The target is a secreted protein from Actinomycetes, possibly a single domain of it.

Target sequence: MAGSAERPLLFLDVDGPLIPFGMPLTHAMDGHPEQSQPGSNPLLTRLNPDHGRRLAQLPCDLVWATMWMTDANEVIAPRIGLPGLPVVNWPDEDETERGLHWKTRGLVGWAAGRSFVWVDDEITDTDQAWVAAHHQGRALLHRVDPRRGLTDTDFAAINEWLLLL

Starting binder sequence: MSVEEQRQEIIRKLEELLRGDYSSAEFFDRAMELIDEALEYLERAGAERRFKRVRQLRAQYAELEDRSLNRKQVSVFYLLLIVQNPN

The predicted pose of the binder on its target:
């Protein structure tokens, strides 16, 4: 079995980890309606351009796991210095167990037994329990504070976990 | 109303929604209406890729009814980006 030849995956969300939102977004609109130009969307100004470099240095294969889907490659990736990444495609109707995050089953299916990190602000204990019961490989479900997004502490924790695989 | 006028009207309404002081429940209902208006516009504009994306957004947004206002606003800002860049 050549399981060690497969790099672990990192499933990356946009809203929260890359675009923090725990603070009101209405302050970005600040009474200037004529500043609503294409490409000046307030979400995009919250991106940290250094995040792409930090993510690319992790010993894993990055995958978009986001409601942005392919727009993450068009809009987000170039602004933070990432190449185009694979994108998890979500089922149209997915009625899961109460309390289970709508992404969780799809991520485990996409991983197909590979070890993975999931970086998201919406992860709960229900997701932890479900992944532990249904995923054959190792998994880190890493919840990010949506007020701050990915921080040095988050990168350090993720990197440490990946190195101990 | 022309397709371009329809687009500009949706943009204006989205910006008003994001700027306004709505309760989380009122915001949810109003945003759902604007998602449906955006779908009508995108279909009329022949923007098939964006139409499919916003249909998925609608399904995901429907699950946010009980989430914070800030979380709902993020989805509406994303819809605004789509309507601002329909191609």
């Amino acid at each position: 079995m050549a399981g060690s030849a497969e790099r672990p995956l990192l499933f990356l969300d946009v809203d929260g980890p890359l675009i923090p939102f725990g603070m009101p977004l209405t302050h970005a609109m600040d009474g200037h309606p004529e500043q609503s130009q294409p490409g000046s969307n307030p979400l995009l100004t919250r991106l940290n351009p250094d995040h792409g470099r930090r993510l690319a240095q992790l010993p894993c294969d990055l995958v978009w796991a986001t409601m942005w889907m392919t727009d993450a490659n068009e809009v987000i990736a170039p602004r933070i210095g990432l190449p185009g990444l694979p994108v998890v495609n979500w089922p149209d109707e997915d009625e899961t167990e109460r309390g289970l995050h709508w992404k969780t089953r799809g991520l485990v299916g996409w991983a197909a037994g590979r070890s993975f990190v999931w970086v998201d602000d919406e992860i709960t204990d229900t997701d932890q329990a479900w992944v532990a019961a249904h995923h054959q490989g190792r998994a880190l479900l890493h919840r990010v504070d949506p007020r701050r997004g990915l921080t040095d502490t988050d990168f350090a924790a993720i990197n440490e976990w990946l190195l101990l695989l | 109303m022309s397709v371009e006028e329809q687009r500009q009207e949706i943009i204006r309404k989205l910006e008003e929604l994001l700027r306004g002081d709505y309760s989380s429940a009122e915001f949810f209902d109003r945003a759902m209406e604007l998602i449906d208006e955006a779908l009508e516009y995108l279909e009329r504009a022949g923007a098939e890729r964006r139409f499919k994306r916003v249909r998925q957004l609608r399904a995901q947004y429907a699950e946010l009814e009980d989430r914070s206002l800030n979380r709902k606003q993020v989805s509406v800002f994303y819809l605004l980006l789509i309507v601002q860049n329909p191609n």

Every structure and binding outcome here is computed, and nothing has been measured.

Q: The binder's Leu81, in helix 4, rests against the target's Asn41 and Trp68. Is predicted binding worse or better with Leu81Asn?

A: Worse. Asn81 only grazes those residues, suggesting that this site prefers a hydrophobic side chain. The starting binder remains the parent sequence.

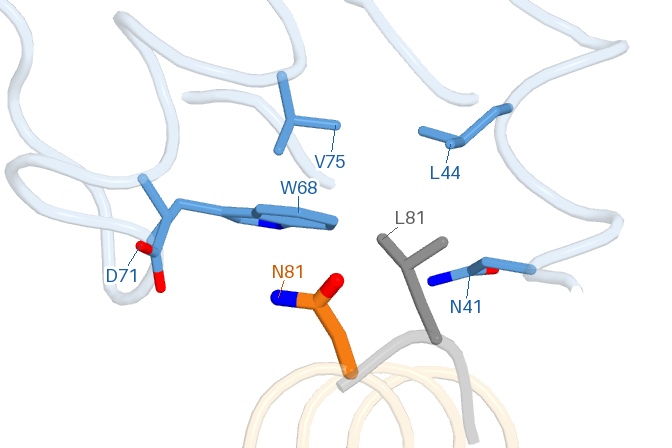
Leu81Asn near the target's Asn41 and Trp68, with the old side chain gray, the new one orange and target residues blue. These views use one predicted model apiece and draw its polar contacts as dashes; the text counts only contacts that most of the models share.

Q: In binder helix 3, Arg50 forms a salt bridge with the target's Asp71, while Arg53 contacts its Met67 and Met69. Is Arg50Tyr with Arg53Phe likely to strengthen binding?

A: No, it is predicted to weaken it greatly, and no reliable pose emerges. Removing positive charge near the target's Asp71 may contribute, but neither mutation is isolated.

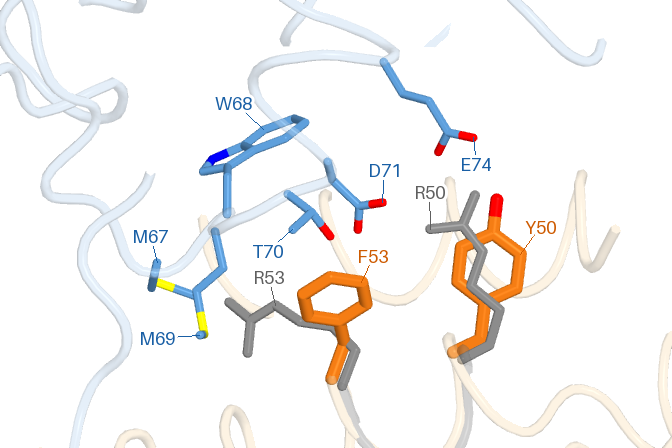
Arg50Tyr and Arg53Phe overlaid on the parent pose, near the target's Met67, Met69 and Asp71.

Q: Binder Arg53 contacts the target's Met67 and Met69, Gln56 grazes Met69, Val74 touches Asp15 and Phe21, and Tyr78 meets Met67, Trp68 and Asp71. Do you estimate that Arg53Trp, Gln56Phe, Val74Lys and Tyr78Arg together strengthen, weaken or preserve binding?

A: They weaken it, by this estimate, and the pose shifts. The new aromatics find packing partners, Lys74 pairs with the target's Asp121 and Glu122, and Arg78 with its Asp15. These salt bridges may not repay the loss of Tyr78's contacts.

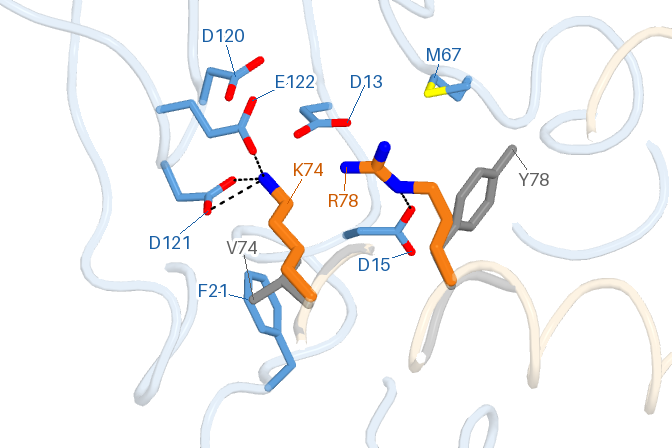
Val74Lys and Tyr78Arg near the target's Asp15, Asp121 and Glu122, with the old binder overlaid on the new pose.

Q: Binder Glu15, in helix 1, touches the target's Met29 and Ser36. Arg50 pairs with the target's Asp71, Arg53 contacts Met67 and Met69, and Gln56 skims Asp92. I'm introducing Glu15Phe, Arg50Lys, Arg53Ile and Gln56Glu. What happens to predicted binding?

A: It decreases sharply, leaving no trustworthy pose. Shifting helix 3 toward negative charge may suit this acidic surface poorly, though the four effects cannot be separated.

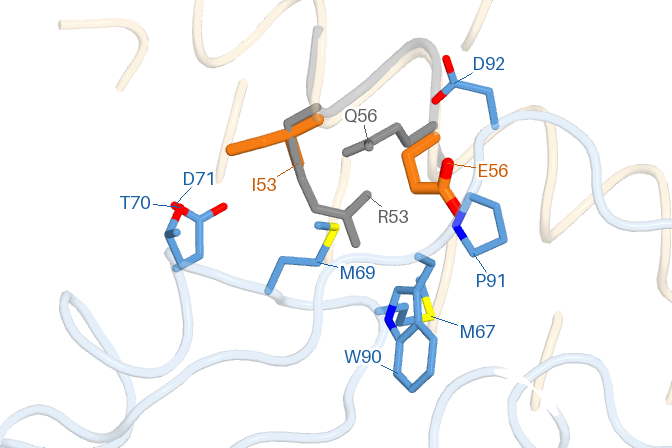
Arg53Ile and Gln56Glu overlaid on the parent pose, near the target's Met67, Met69 and Asp92.

Q: Binder Phe77, in helix 4, lies against the target's Leu25, Met29, Pro42 and Leu43. Relative to the parent sequence, is Phe77Trp predicted to bind more tightly or loosely?

A: More tightly. Trp77 keeps the same partners and a backbone hydrogen bond to the target's Asn41, so its larger ring probably covers this hydrophobic patch more fully. This candidate becomes the parent sequence.

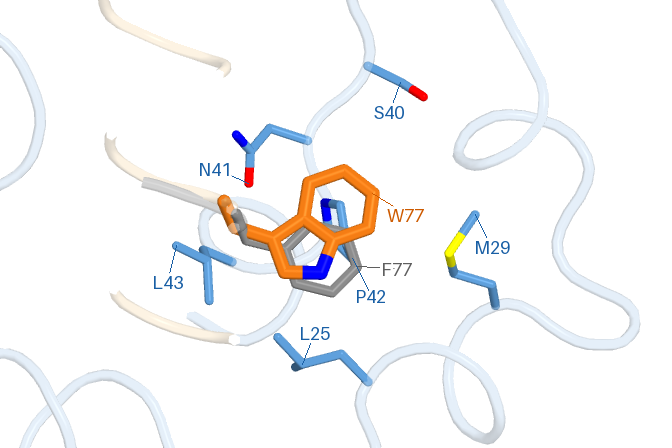
Phe77Trp beside the target's Leu25, Met29, Pro42 and Leu43.

Q: Binder Ala59, in helix 3, grazes the target's Asp92, and Asn70, in helix 4, hydrogen-bonds to the target backbone at Phe21 and Gly22. Is modelled binding worse or better with Ala59Arg and Asn70Asp?

A: Worse. Arg59 finds no stable partner. Asp70 gains a salt bridge to the target's Arg46 but loses the hydrogen bond to Phe21, perhaps because aspartate lacks asparagine's amide donor.

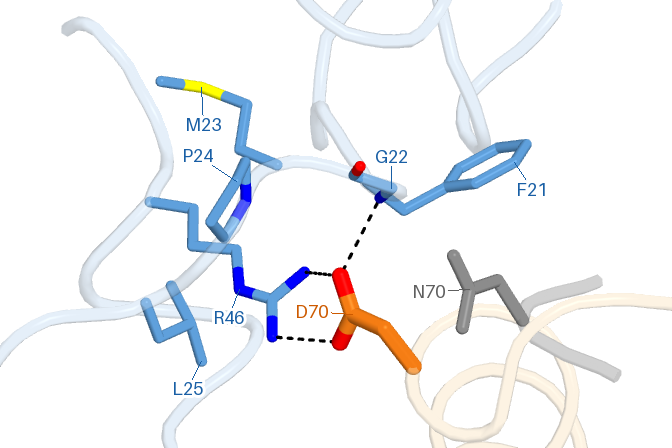
Asn70Asp near the target's Phe21, Gly22 and Arg46.

Q: With binder Ala59 just brushing the target's Asp92, is Ala59Arg alone likely to strengthen binding?

A: No, it is predicted to be neutral and is not kept. Arg59 hydrogen-bonds to the backbone of that aspartate, while contacts slip elsewhere. This implicates Asn70Asp, or the pairing, in the previous decline.

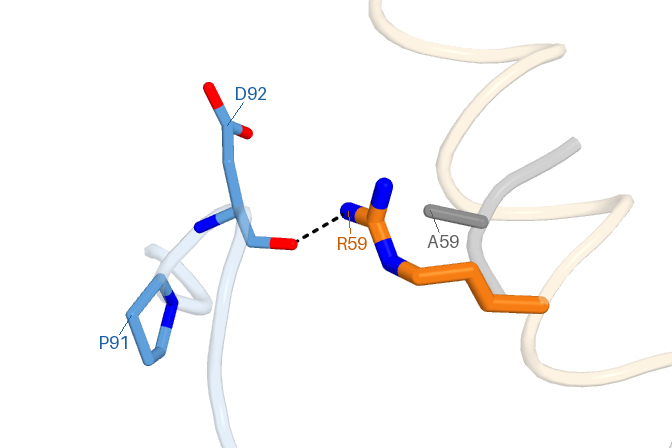
Ala59Arg beside the target's Pro91 and Asp92.

Q: Binder Glu63, in helix 3, skims the target's Thr96. In helix 4, Asn70 bonds to the target's Phe21 and Gly22, Ser75 grazes Met67, and Leu81 contacts Leu44 and Trp68. What is your estimate for Glu63Arg, Asn70Asp, Ser75Tyr and Leu81Phe: strengthened, weakened or preserved binding?

A: Strengthened, by this estimate, and all four enter the parent sequence. Arg63 pairs with the target's Asp94, Tyr75 covers Met67, and Phe81 meets Trp68, Asp71 and Val75. Asp70 keeps its neighbours without the hydrogen bonds. Better charge matching and aromatic packing plausibly help, and Asn70Asp may simply be a passenger.

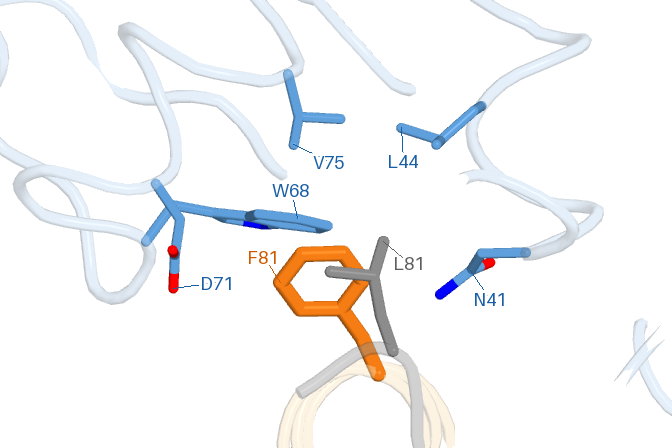
Leu81Phe among the target's Leu44, Trp68, Asp71 and Val75.

Q: Binder Lys52, in helix 3, has no lasting target contact. If I introduce Lys52Pro, what happens to predicted binding?

A: It stays put. Pro52 also has no steady partner. Proline usually strains a helix, but no net penalty appears here. The parent sequence is unchanged.

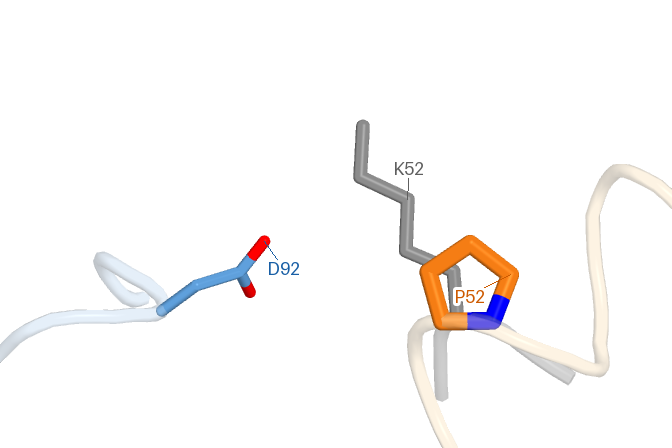
Lys52Pro near the target's Asp92.

Q: At that same unengaged binder position, is Lys52Arg a tighter or looser binder than the parent sequence in the model?

A: Neither, as predicted affinity is about the same, and Lys52 stays. Arg52 forms a salt bridge with the target's Asp92, but such a link at the rim may be worth little.

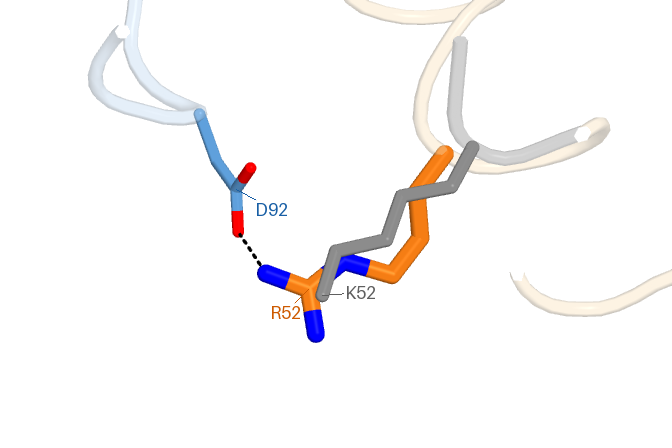
Lys52Arg near the target's Asp92.

Q: Binder Arg50 pairs with the target's Asp71, and Arg55, also in helix 3, grazes its Asp92. Is predicted binding worse or better with Arg50His and Arg55Lys?

A: Worse. Neither replacement holds a target contact. The lost salt bridge is the likelier cause, since histidine is shorter and mostly uncharged.

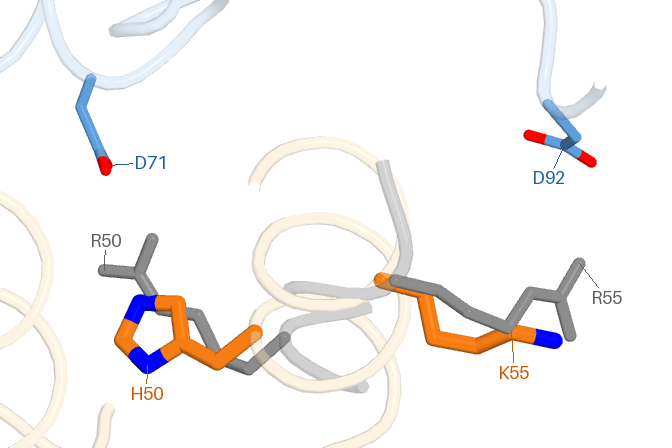
Arg50His and Arg55Lys near the target's Asp71 and Asp92.

Q: Binder Tyr78 nestles against the target's Met67 and Trp68, hydrogen-bonding to Asp71 and the Trp68 backbone. Is Tyr78Trp likely to strengthen binding?

A: No, it is predicted to weaken it. Trp78 retains the packing but loses both hydrogen bonds, suggesting that the tyrosine hydroxyl matters.

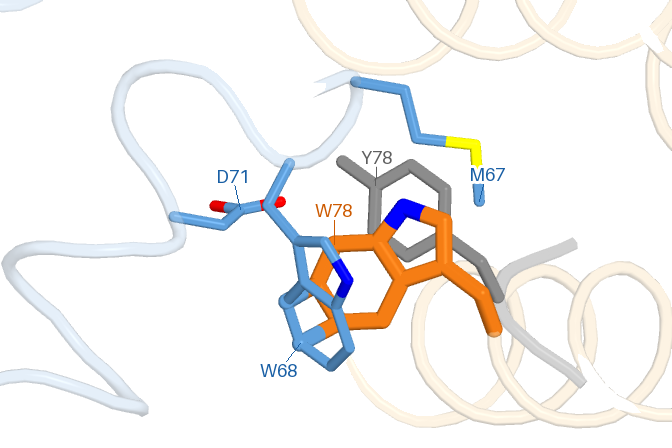
Tyr78Trp beside the target's Met67, Trp68 and Asp71.

Q: Binder Glu15 now makes no consistent target contact. By your estimate, does Glu15Val strengthen, weaken or preserve binding?

A: It preserves it, by this estimate, and is not adopted. Val15 touches the target's Pro33 and Glu34, but helix 1 appears peripheral.

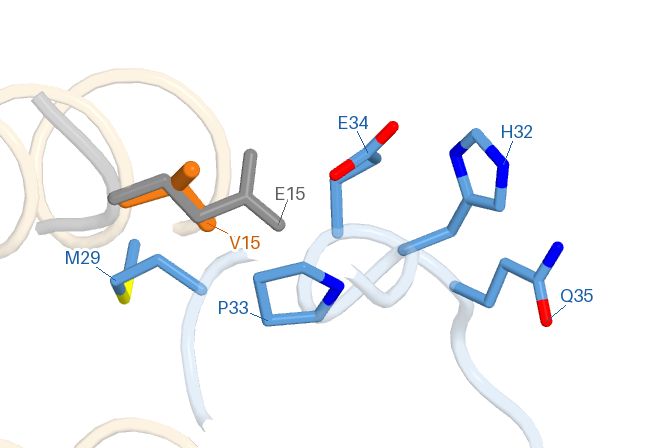
Glu15Val near the target's Pro33 and Glu34.

Q: In binder helix 1, Leu18 and Arg19 skim the target's Met29. Lys52 is unengaged, and Phe81 contacts the target's Trp68, Asp71 and Val75. I'm planning Leu18Phe, Arg19Ala, Lys52Arg and Phe81Leu. What is binding predicted to do?

A: Decrease. The first three replacements have no steady partners, and Leu81 touches only the target's Asn41 and Trp68. Losing the ring is a plausible cause, although binder Arg50 and Arg53 also lose contacts.

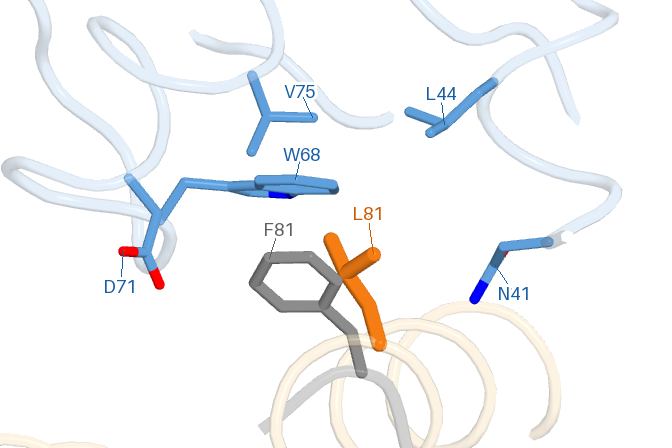
Phe81Leu near the target's Asn41, Trp68, Asp71 and Val75.

Q: Binder Arg53 contacts the target's Met67 and Met69, while Gln56 touches Asp92 and bonds to the target backbone at Trp90 and Pro91. Is Arg53Tyr with Gln56Val expected to bind more tightly or loosely than the parent sequence?

A: More tightly in the prediction, and both mutations are carried forward. Tyr53 lies on the target's Met69 and hydrogen-bonds to Thr70, while Val56 fits against Met69, Trp90 and Asp92. Together they probably enclose the methionine better, though neither is tested alone.

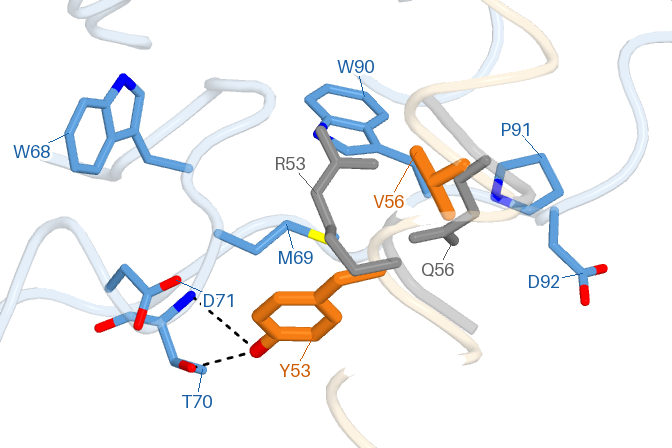
Arg53Tyr and Gln56Val around the target's Met69, Thr70 and Trp90.

Q: Binder Gln60, in helix 3, touches and hydrogen-bonds to the target's Trp102. Is computed binding worse or better with Gln60Tyr?

A: Neither, so Gln60 stays. Tyr60 still meets that tryptophan and bonds to the target's Pro91 backbone instead, apparently an even trade.

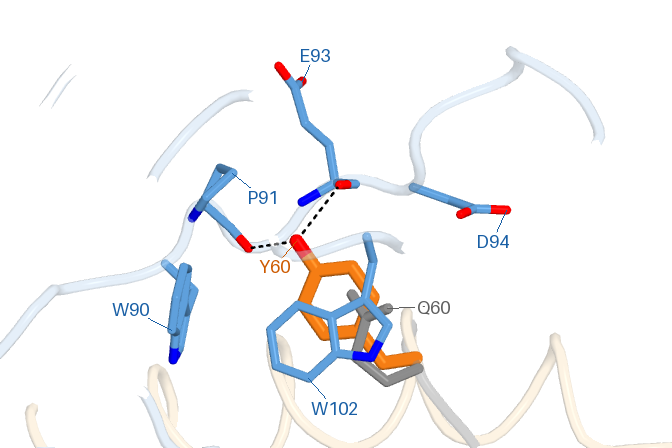
Gln60Tyr beside the target's Pro91 and Trp102.

Q: Binder Arg49, in helix 3, engages the target's Thr70 and Asp71. Arg71, in helix 4, rests on the target's Phe21 and pairs with Asp121 and Glu122. Is Arg49Gln with Arg71Leu likely to strengthen binding?

A: No, it is predicted to weaken it. Gln49 merely brushes the target's Thr70, and Leu71 retains only Phe21. Losing salt bridges at both acidic sites is the likely reason.

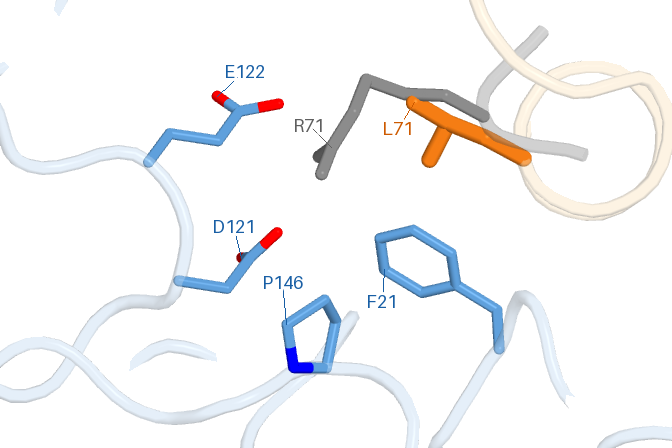
Arg71Leu near the target's Phe21, Asp121 and Glu122.

Q: Binder Ala59 grazes the target's Asp92 and Asp94, and Lys72, in helix 4, has no steady partner. Would you estimate that Ala59Arg with Lys72Thr strengthens, weakens or preserves binding?

A: It weakens it greatly, by this estimate. Arg59 reaches the target's Asp92, Glu93 and Asp94, Thr72 stays unengaged, and binder Arg67 loses its salt bridge to the target's Glu122. Ala59Arg was neutral in an earlier parent sequence, casting suspicion on Lys72Thr, but the contacts do not explain so large a drop.

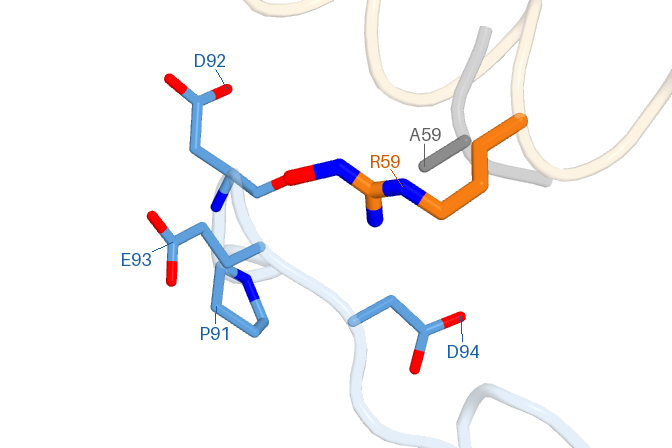
Ala59Arg beside the target's Asp92, Glu93 and Asp94.

The best design carries Arg53Tyr, Gln56Val, Glu63Arg, Asn70Asp, Ser75Tyr, Phe77Trp and Leu81Phe. It has a confidently modelled interface and is predicted to bind far better than the start.

Final binder sequence: MSVEEQRQEIIRKLEELLRGDYSSAEFFDRAMELIDEALEYLERAGAERRFKYVRVLRAQYARLEDRSLDRKQVYVWYLLFIVQNPN

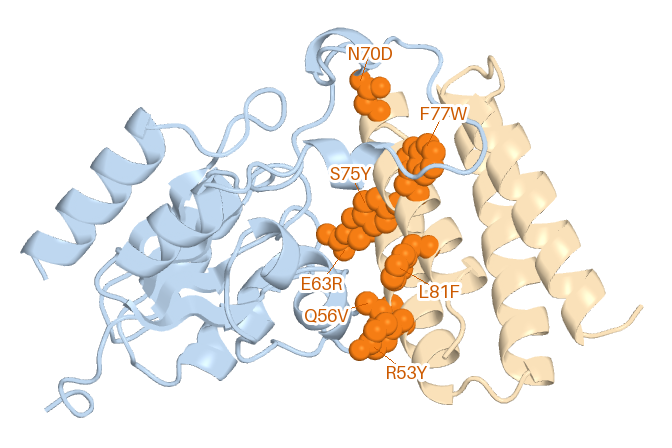
The final complex, with the target pale blue, the binder pale orange and side chains that differ from the start as orange spheres.

The predictions favor an interface carried by binder helices 3 and 4, with aromatic packing flanked by positive charge. They favor tryptophan at binder position 77 against the target's Pro42 and Leu43, and tyrosine at 78, where the hydroxyl can bond to the target's Trp68 and Asp71. With support only from combined mutations, they also favor binder Tyr53 and Val56 around the target's Met69, Tyr75 on its Met67, and Phe81 beside its Val75.

The acidic patches appear to want arginines: binder positions 49 and 50 for the target's Asp71, position 63 for its Asp94, and positions 67 and 71 for its Glu122. The predictions disfavor a small polar residue at binder position 81, replacing Tyr78, and stripping arginines from the main salt bridges. Extra contacts from binder positions 15, 52 and 59 bring no predicted gain.